# Fitting an antibody to the helices and strand of YtrA

A lone tyrosine sits on a short strand of the HTH-type transcriptional repressor YtrA, beside helices rich in glutamate and aspartate. This is the site addressed here by an antibody Fv. All the structures and binding outcomes that follow come from computation, and none has been measured.

The target sequence: MLLDTSGMKPIYIQIAEWIEAEILNGNFLPHDKVYSQYTLADMFTINPATAAKGLTLLAEEDILYSKRGLGKFVTPEAKEIIMDRRKNQTLKQLLEDVVIEAEQLKVDEQELMQLLQETIAKRKGRK

The starting antibody: VH: QVQLVQSGAEVKKPGASVKVSCKAFGYNFTKHNIHWVRQAPGQGLEWVGWILASSGKANYAQKFQGRVTMTRDTSISTAYMELSRLRSDDTAVYYCARKDISEDPYFIWGQGTMVTVSS VL: DIQMTQSPSSVSASVGDRVTIACRASESISDLLNWYQQRPGKAPQLLIYAADNLKSGVPSRFSGSGSGTDFTLTINSLQPEDFATYYCQQHYSSSLTFGGGTKLEIK

Co-folded model of the target and the binder:
Amino acid sequence: MLLDTSGMKPIYIQIAEWIEAEILNGNFLPHDKVYSQYTLADMFTINPATAAKGLTLLAEEDILYSKRGLGKFVTPEAKEIIMDRRKNQTLKQLLEDVVIEAEQLKVDEQELMQLLQETIAKRKGRK
Amino acid sequence: QVQLVQSGAEVKKPGASVKVSCKAFGYNFTKHNIHWVRQAPGQGLEWVGWILASSGKANYAQKFQGRVTMTRDTSISTAYMELSRLRSDDTAVYYCARKDISEDPYFIWGQGTMVTVSS
Amino acid sequence: DIQMTQSPSSVSASVGDRVTIACRASESISDLLNWYQQRPGKAPQLLIYAADNLKSGVPSRFSGSGSGTDFTLTINSLQPEDFATYYCQQHYSSSLTFGGGTKLEIK
């Protein structure tokens, strides 16, 4: 993964998201040790403190746990927490975008709900 | 300092429901999850389930599936466990607990809520 | 579910005795095992985490050992306040399970 240094998203957030993606993809399983802040700093050519901030964010959200003197490890809850949070965040943003577009096109609430129901039905017909 | 404070004791009749509350202090409630565990008098500890405080998604032990509902109110940092169709063998102390993972992981427990189910 | 088998279910001992309590998991749980002490009418109190680490403030007469499936709690030189019930608990799975408990009684 290449980090975006443009300033659009903090580097420590990008590190956290990369680790989450590795967990979702199965490259880190429950109780696997993730990379140390020093290994991450070397891999991505960043300050170890920035990498540590990314790891701390995940630990604060019960995605990683610490073992004294041994590093950080994936929790057994991690995949469920990540999936649930991303569903709620991503879905909310997409719904906001839909509402904004509907307002611009003068689609009222009743019509918008009908379009959503039709879209759901069409998706069930495909799989 | 992390603390979980539970609602007071309840006396219920068979067939009723009970809702136990667990108010969290000293941490960001939505970033940590709440487990519920119960203990009948003279018996061991039995896991009931857990809830994701952020979304309210819950996972229940199979024994309680269909009778237990776990919810939370993030505005007051409070988790709830509701058990329906109570029977006398639901008489127990009900605990909420949160995993602390700041070092090696362990659990921080509420003080417990006694629920007595009697005719 | 990971089953936790705890033995003995009870033990009678005198102040000053050494007591050993065993806990066995139905599958490997690494070292992700906690030991709790529970006095009557109180919530469980953590004694040992990660199989062998004493919680801050717990007397050094308590010790834990083991990894994988077989774990032991040892209390050296029992004190009057140690007469309580002891539980092991795994958290290797998100579905928590507990040993059946060991009641430590005064002889």

The prefixes H: and L: mark the antibody's heavy and light chains, and residues without a prefix belong to the target. Numbering is sequential along each chain and follows no antibody scheme.

At the start, CDR-H1 lies against Glu60, Glu61 and Asp62, while CDR-H2 faces the helix carrying Glu77, Glu80 and Asp84. CDR-H3 and CDR-L1 meet over Tyr65, and CDR-L3 reaches His31. Each mutant is made from the best design so far, called the current lead.

## Around Arg68 and Asp62

What does L:Asn53Tyr, a larger and aromatic side chain in CDR-L2, do for the starting design? The mutant comes out about level in silico and is not kept. The asparagine has no lasting contact with the target, and the tyrosine only grazes Arg68. The position seems too peripheral for a ring to bury much surface.

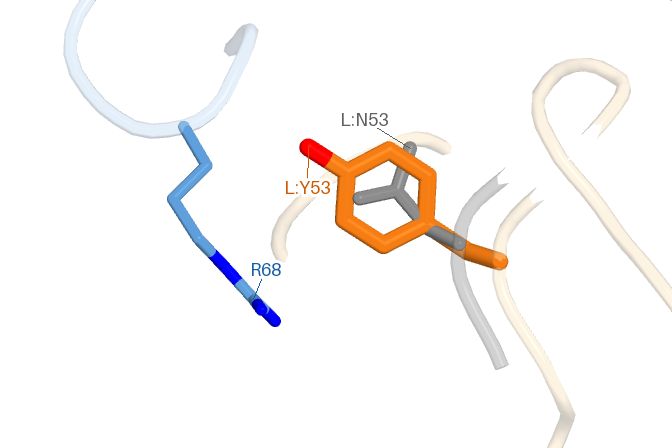
L:Asn53Tyr is shown near Arg68, with the old side chain in gray, the new one in orange and the target in blue. Throughout, dashed lines are the polar contacts of just the one model drawn; the text goes by what most predictions agree on, which may be fewer bonds.

How does the polar-to-hydrophobic substitution H:Asn33Ile fare in CDR-H1? It outperforms the starting design in silico and becomes the current lead. Where asparagine merely brushes Asp62 and Ile81, isoleucine rests against Glu77 and Ile81, and its backbone hydrogen-bonds to Asp62. A main-chain hydrogen bond also appears between H:Asp104 and Ser66. The likely lesson is that an acidic helix still offers nonpolar surface, here Ile81 and the carbon stem of Glu77.

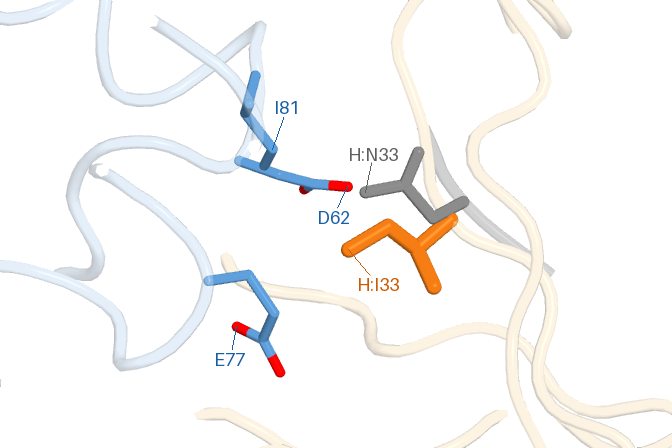
H:Asn33Ile is shown with Asp62, Glu77 and Ile81.

What about the opposite exchange in CDR-H3, H:Ile101Asn? This mutant also outperforms the current lead in silico, and it is carried forward. Isoleucine leans on Asp62 and Tyr65 but has no polar group to offer a carboxylate. Asparagine stays against Tyr65 and hydrogen-bonds to Asp62, while the backbones of H:Asn101 and H:Ser102 gain hydrogen bonds to Ser66. The benefit may come from the side chain, from closer seating of the loop along the strand, or from both.

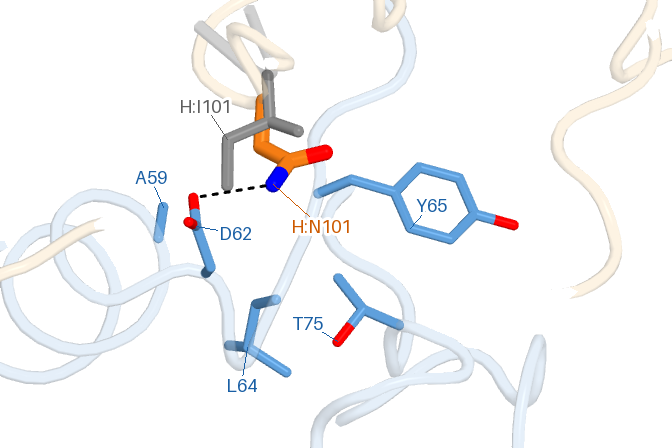
H:Ile101Asn appears among Ala59, Asp62, Leu64, Tyr65 and Thr75.

## The Glu77 helix and the strand edge

What happens when H:Ile33Arg, H:Lys57Arg, L:Tyr92Leu and L:Ser94Ile arrive together? The mutant underperforms by a wide margin in silico, and the current lead stands. H:Arg33 still meets Glu77 but loses Ile81 and the backbone bond to Asp62. In CDR-H2, H:Arg57 keeps the Glu80 salt bridge but leaves Asp84, and H:Trp50, H:Leu52 and H:Asn59 each give up a contact with the same helix. In CDR-L3, L:Leu92 holds His31 only through its backbone, while L:Ile94 adds contact with Pro76. A loosened hold on the helix is a plausible cause, though no single substitution can be blamed.

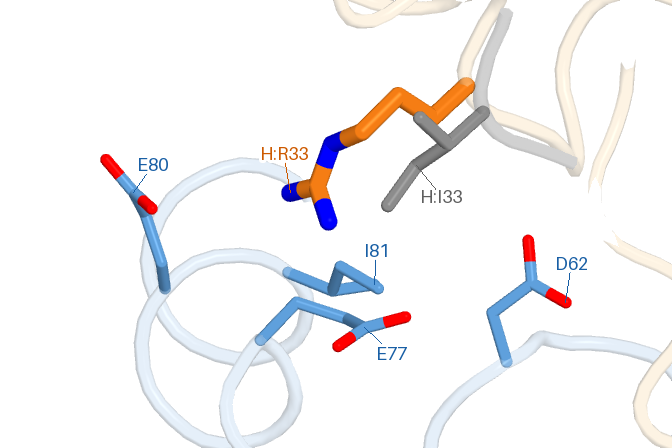
H:Ile33Arg is drawn with Asp62, Glu77, Glu80 and Ile81.

Does a bigger, oilier side chain in CDR-H3, H:Ser102Leu, make a difference? The computed result is much the same, so serine stays in the current lead. Leucine preserves the backbone bond to Ser66 and reaches Ala59 and Glu60, but neighboring H:Glu103 loses its packing and hydrogen bond with Arg68. The gain and the loss may simply cancel.

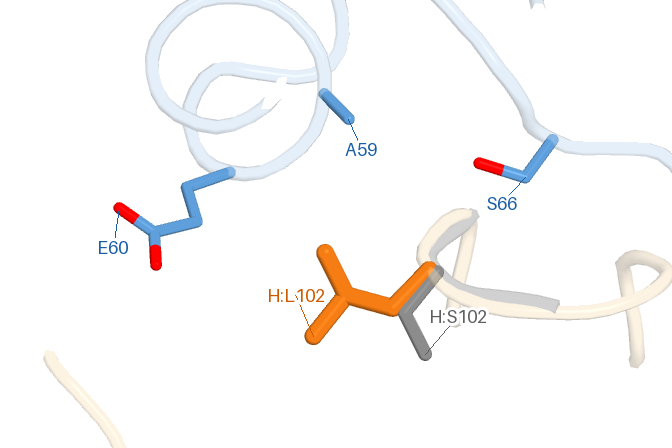
H:Ser102Leu is shown beside Ala59, Glu60 and Ser66.

And if H:Asp104Gly removes a side chain from the same loop? In silico the mutant underperforms, and it is set aside. Aspartate pairs its backbone with that of Ser66, lies against Lys67 and hydrogen-bonds to the Arg68 backbone. Glycine hardly reaches Ser66, and the bond from H:Glu103 to Arg68 goes too. A more flexible loop with less hold on the strand probably costs more than a new contact between L:Ser94 and Pro76 returns.

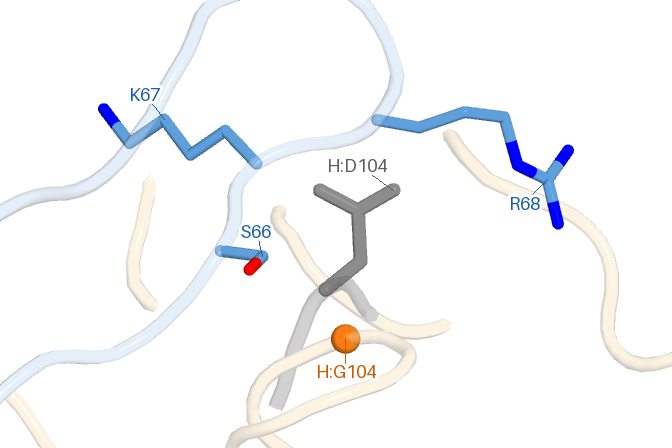
H:Asp104Gly is shown along Ser66, Lys67 and Arg68.

What follows from H:Lys99His, at the base of CDR-H3? It heavily underperforms the current lead in silico, so lysine remains. Lysine forms a salt bridge with Glu77, whereas histidine, shorter and mostly neutral, only skims Asp62. L:His91 picks up a hydrogen bond to Glu77, but H:Glu103 lets go of Arg68. This suggests that Glu77 needs a positive partner with enough reach, for which a hydrogen bond is a poor replacement.

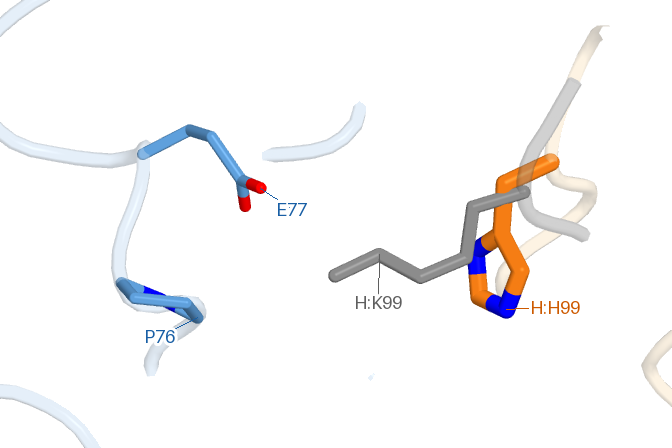
H:Lys99His appears with Pro76 and Glu77.

## From Glu60 across to Lys67

How does the combination of H:His32Arg, H:Ser102Leu, H:Asp104Gly and L:Tyr92Trp fare? It outperforms in silico, and all four substitutions enter the current lead. H:Arg32 keeps histidine's contacts with Glu60 and turns the hydrogen bond to Asp62 into a salt bridge. H:Leu102 covers Thr56 and Ala59, H:Asn101 gains packing and a hydrogen bond at Ala59, and H:Ile33 settles against Asp62. L:Trp92 engages His31 much as tyrosine does, while H:Gly104 and H:Glu103 give up their hold around Arg68.

Tried singly, the leucine makes little difference and the glycine is a setback. The new salt bridge is therefore a tempting explanation, but the tryptophan or cooperation among the substitutions could also be responsible.

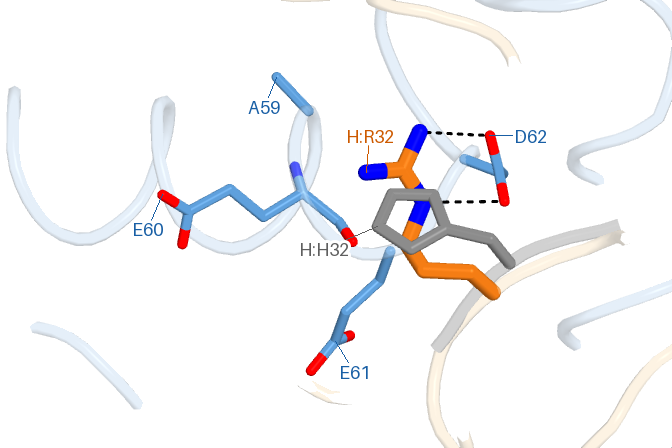
H:His32Arg is shown with Ala59, Glu60, Glu61 and Asp62.

What does a negative charge in CDR-L1, L:Ser30Asp, contribute? The prediction scarcely moves, and the substitution is left behind. Serine only just reaches Lys67, while aspartate forms a salt bridge with it. Lys67 already has a partner in L:Asp31, and an extra ion pair at the rim may earn little more than it costs in lost hydration.

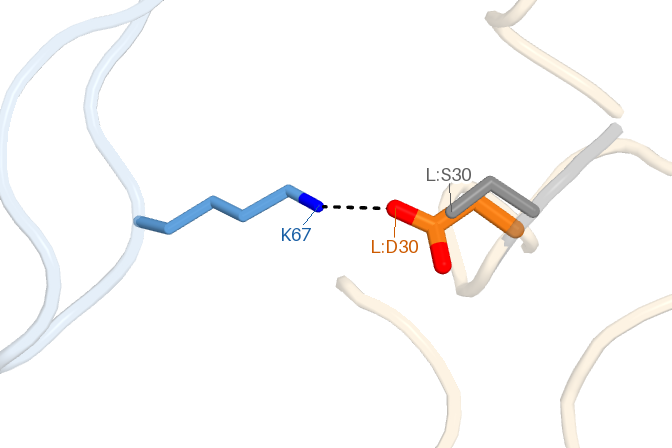
L:Ser30Asp is drawn next to Lys67.

Where do H:Arg32Lys, H:Ile33Leu, H:Pro105Gly and L:Leu32Phe together leave the design? They make it underperform severely in silico, and none is kept. H:Lys32 retains the Asp62 salt bridge but loses Glu60, which pairs with H:Lys31 instead. H:Leu33 no longer presses against Asp62 or Ile81, H:Gly105 lacks proline's contact with Tyr65, and H:Asn101 parts from Ala59. L:Phe32 stays on Tyr65 and adds His31. The causes cannot be separated, but even conservative exchanges can preserve charge or hydrophobicity without preserving fit.

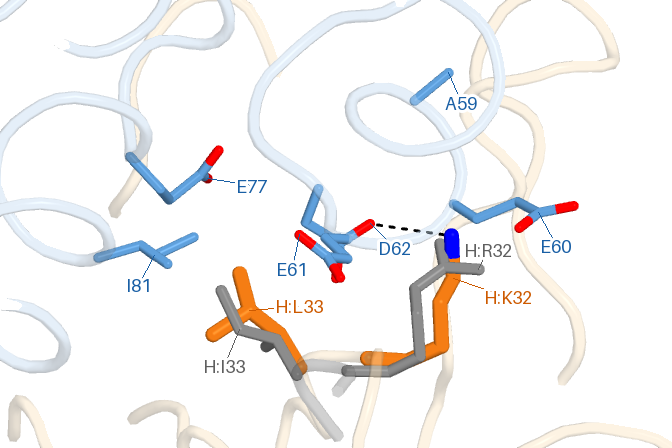
H:Arg32Lys and H:Ile33Leu are shown with Ala59 through Asp62, Glu77 and Ile81.

## The pocket beside Tyr65

How does CDR-H3 respond to the aromatic substitution H:Asn101Tyr? The mutant greatly underperforms in silico and is dropped. Tyrosine keeps the Tyr65 contact and the main-chain bond to Ser66, lies against Asp62 and Thr75, and hydrogen-bonds to Glu77. It gives up asparagine's hydrogen bonds to Ala59 and Asp62, and H:Ile33 loses its packing against Asp62. The rigid ring may be too bulky for this space, despite its new contacts.

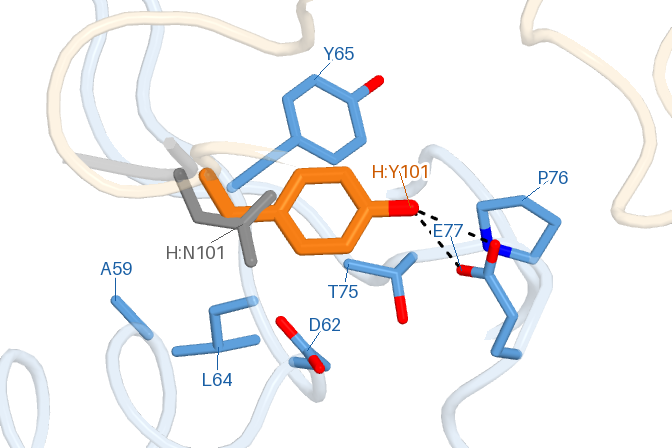
H:Asn101Tyr appears among Ala59, Asp62, Tyr65, Thr75 and Glu77.

What if the substitution is H:Asn101Met instead? This one roughly matches the current lead in silico, and asparagine is retained. Methionine also lacks the hydrogen bonds to Ala59 and Asp62, yet it nestles among Ala59, Asp62, Tyr65 and Thr75 with its backbone still bonded to Ser66. Flexible packing can apparently stand in for those polar bonds, which points to shape as tyrosine's problem. The branched isoleucine of the starting design lacks the Ser66 pairing that asparagine and methionine share.

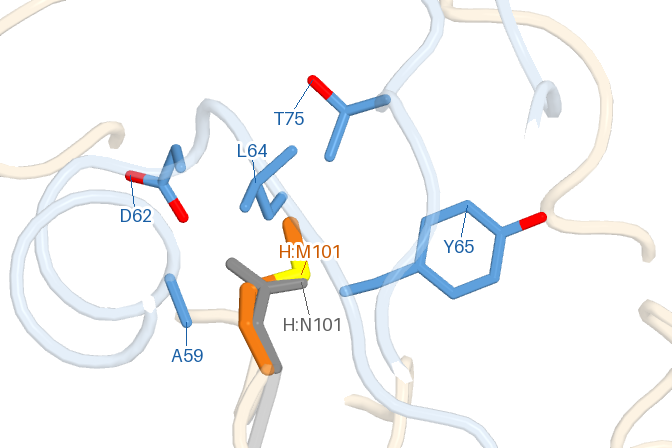
H:Asn101Met is shown with Ala59, Asp62, Leu64, Tyr65 and Thr75.

## CDR-H1 and CDR-H2 on the acidic face

What is the effect of H:Arg32Tyr on its own? In silico it underperforms by a long way, so arginine stays. Tyrosine preserves the packing and hydrogen bond at Glu60 but loses Asp62, salt bridge included. A new salt bridge from H:Lys31 to Glu60 does not make up the difference. Since histidine and arginine both engage Glu60 and Asp62, spanning that pair seems to be what this position is good for.

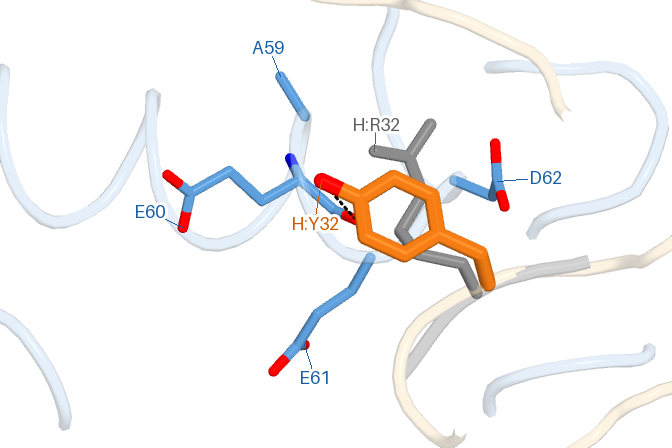
H:Arg32Tyr is drawn beside Ala59, Glu60, Glu61 and Asp62.

What comes of combining H:Ile33Thr, H:Ala53Pro, H:Lys57Ser and L:Trp92Tyr? The mutant underperforms in silico, leaving the current lead in place. H:Thr33 adds a hydrogen bond to Asp62 but sheds isoleucine's packing, and H:Ser57 trades the Glu80 salt bridge for a hydrogen bond to Asp84. H:Pro53, like alanine, has no persistent target contact, and L:Tyr92 still holds His31. Elsewhere, CDR-H2 gains contact with Ile81 and Asn88, while H:Arg32 eases off Asp62 and H:Asn101 leaves Ala59. Lost packing and lost charge pairing are both reasonable suspects.

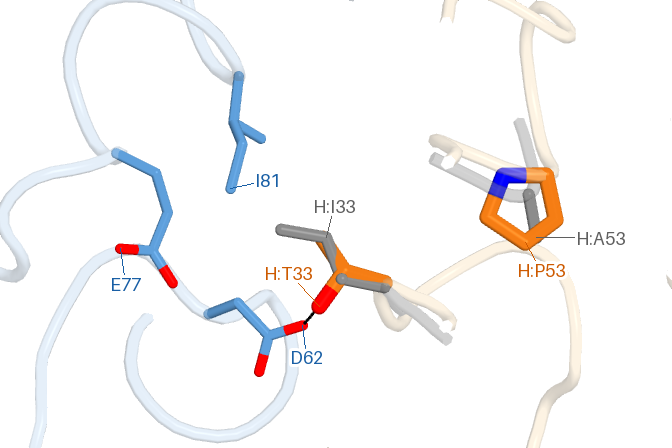
H:Ile33Thr and H:Ala53Pro appear with Asp62, Glu77 and Ile81.

Does H:Leu52Tyr, in CDR-H2, shift the balance? The two designs are about even in silico, and leucine is kept. Leucine touches Ile81 and Asp84, whereas tyrosine holds only Ile81, and H:Arg32 picks up Glu61. Either side chain can cover Ile81, which may be the main requirement here.

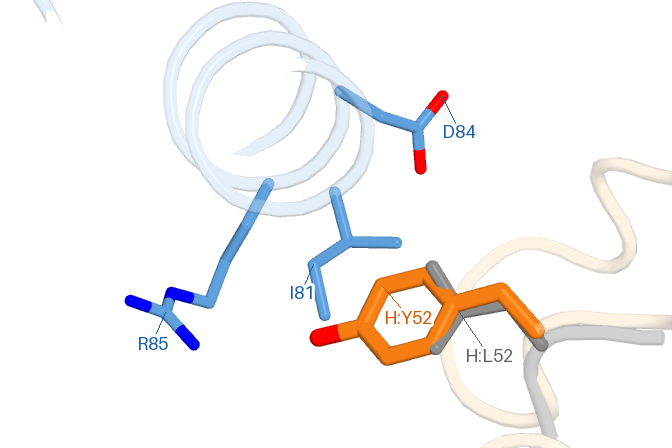
H:Leu52Tyr is shown near Ile81, Asp84 and Arg85.

How does H:Ile33Arg behave with no other substitution beside it? It underperforms drastically in silico and is rejected. Arginine forms salt bridges with Asp62 and Glu77, which looks ideal on an acidic surface. However, the Ile81 contact disappears, H:Arg32 loses Asp62, and H:Trp50 comes away from Glu77. The newcomer seems to compete for carboxylates that already have partners, while abandoning the nonpolar patch that isoleucine covers.

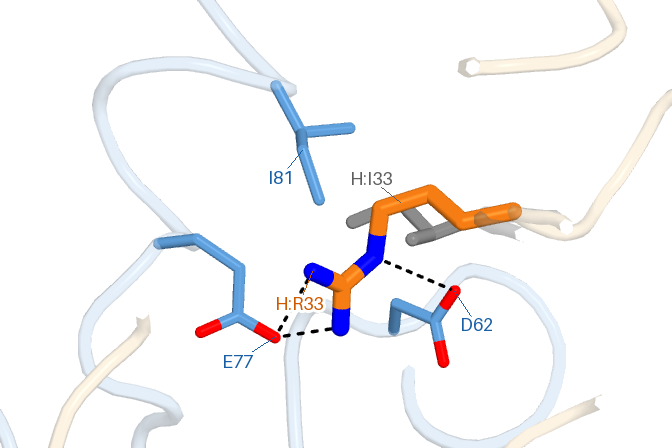
H:Ile33Arg is shown among Asp62, Glu77 and Ile81.

## CDR-L3 and the interface as a whole

What does the larger side chain of L:Ser93Tyr do in CDR-L3? The computed outcome is essentially unchanged, and serine remains. Both residues make only glancing contact with Pro76, so the added ring probably finds little of the target to cover.

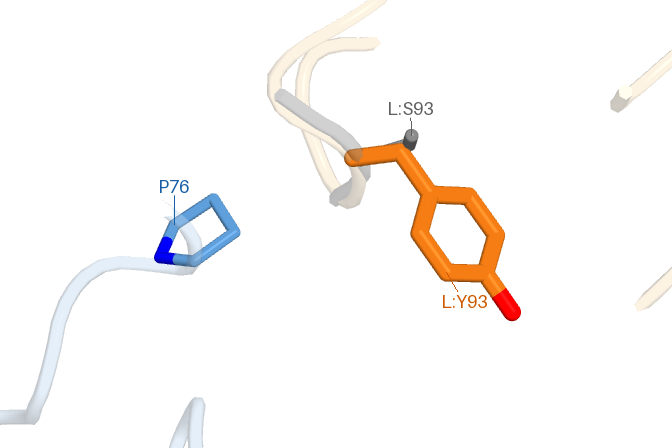
L:Ser93Tyr is drawn beside Pro76.

The best design overall carries H:His32Arg, H:Asn33Ile, H:Ile101Asn, H:Ser102Leu, H:Asp104Gly and L:Tyr92Trp. It far outperforms the starting antibody in silico, and its interface is predicted with confidence.

Its sequence: VH: QVQLVQSGAEVKKPGASVKVSCKAFGYNFTKRIIHWVRQAPGQGLEWVGWILASSGKANYAQKFQGRVTMTRDTSISTAYMELSRLRSDDTAVYYCARKDNLEGPYFIWGQGTMVTVSS VL: DIQMTQSPSSVSASVGDRVTIACRASESISDLLNWYQQRPGKAPQLLIYAADNLKSGVPSRFSGSGSGTDFTLTINSLQPEDFATYYCQQHWSSSLTFGGGTKLEIK

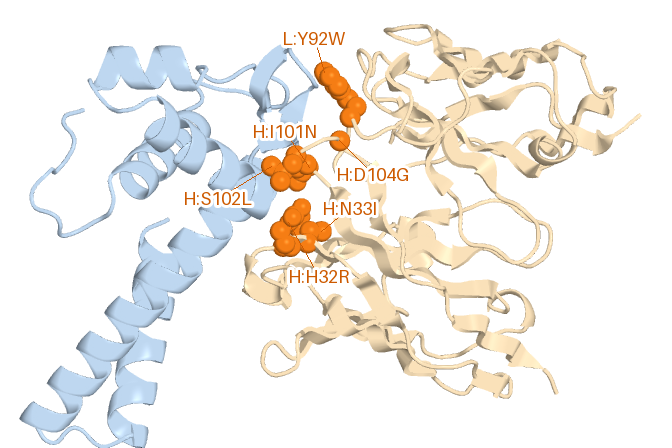
The whole final complex is shown with the target in pale blue, the antibody in pale orange and the side chains that differ from the start as orange spheres.

What, then, does YtrA want from a binder? The predictions favor positive charges placed at particular carboxylates: H:Arg32 spanning Glu60 and Asp62, and H:Lys99 reaching Glu77. They also favor hydrophobic H:Ile33 against Glu77 and Ile81. At heavy position 101, they prefer asparagine or flexible methionine, fitting beside Tyr65 while the backbone pairs with Ser66. H:Lys57 on Glu80, H:Pro105 on Tyr65 and an aromatic residue at light position 92 on His31 complete the modelled interface, though these positions are varied only in combination.

The predictions disfavor arginine at heavy position 33, tyrosine at heavy positions 32 and 101, and histidine at heavy position 99. H:Asp104Gly costs predicted binding when made alone and is carried forward only with its companions. Extra bulk or charge at light positions 30, 53 and 93 brings no clear predicted gain. On this surface, a new contact is most likely to help when it leaves the existing partners of Asp62, Glu77 and Ile81 in place.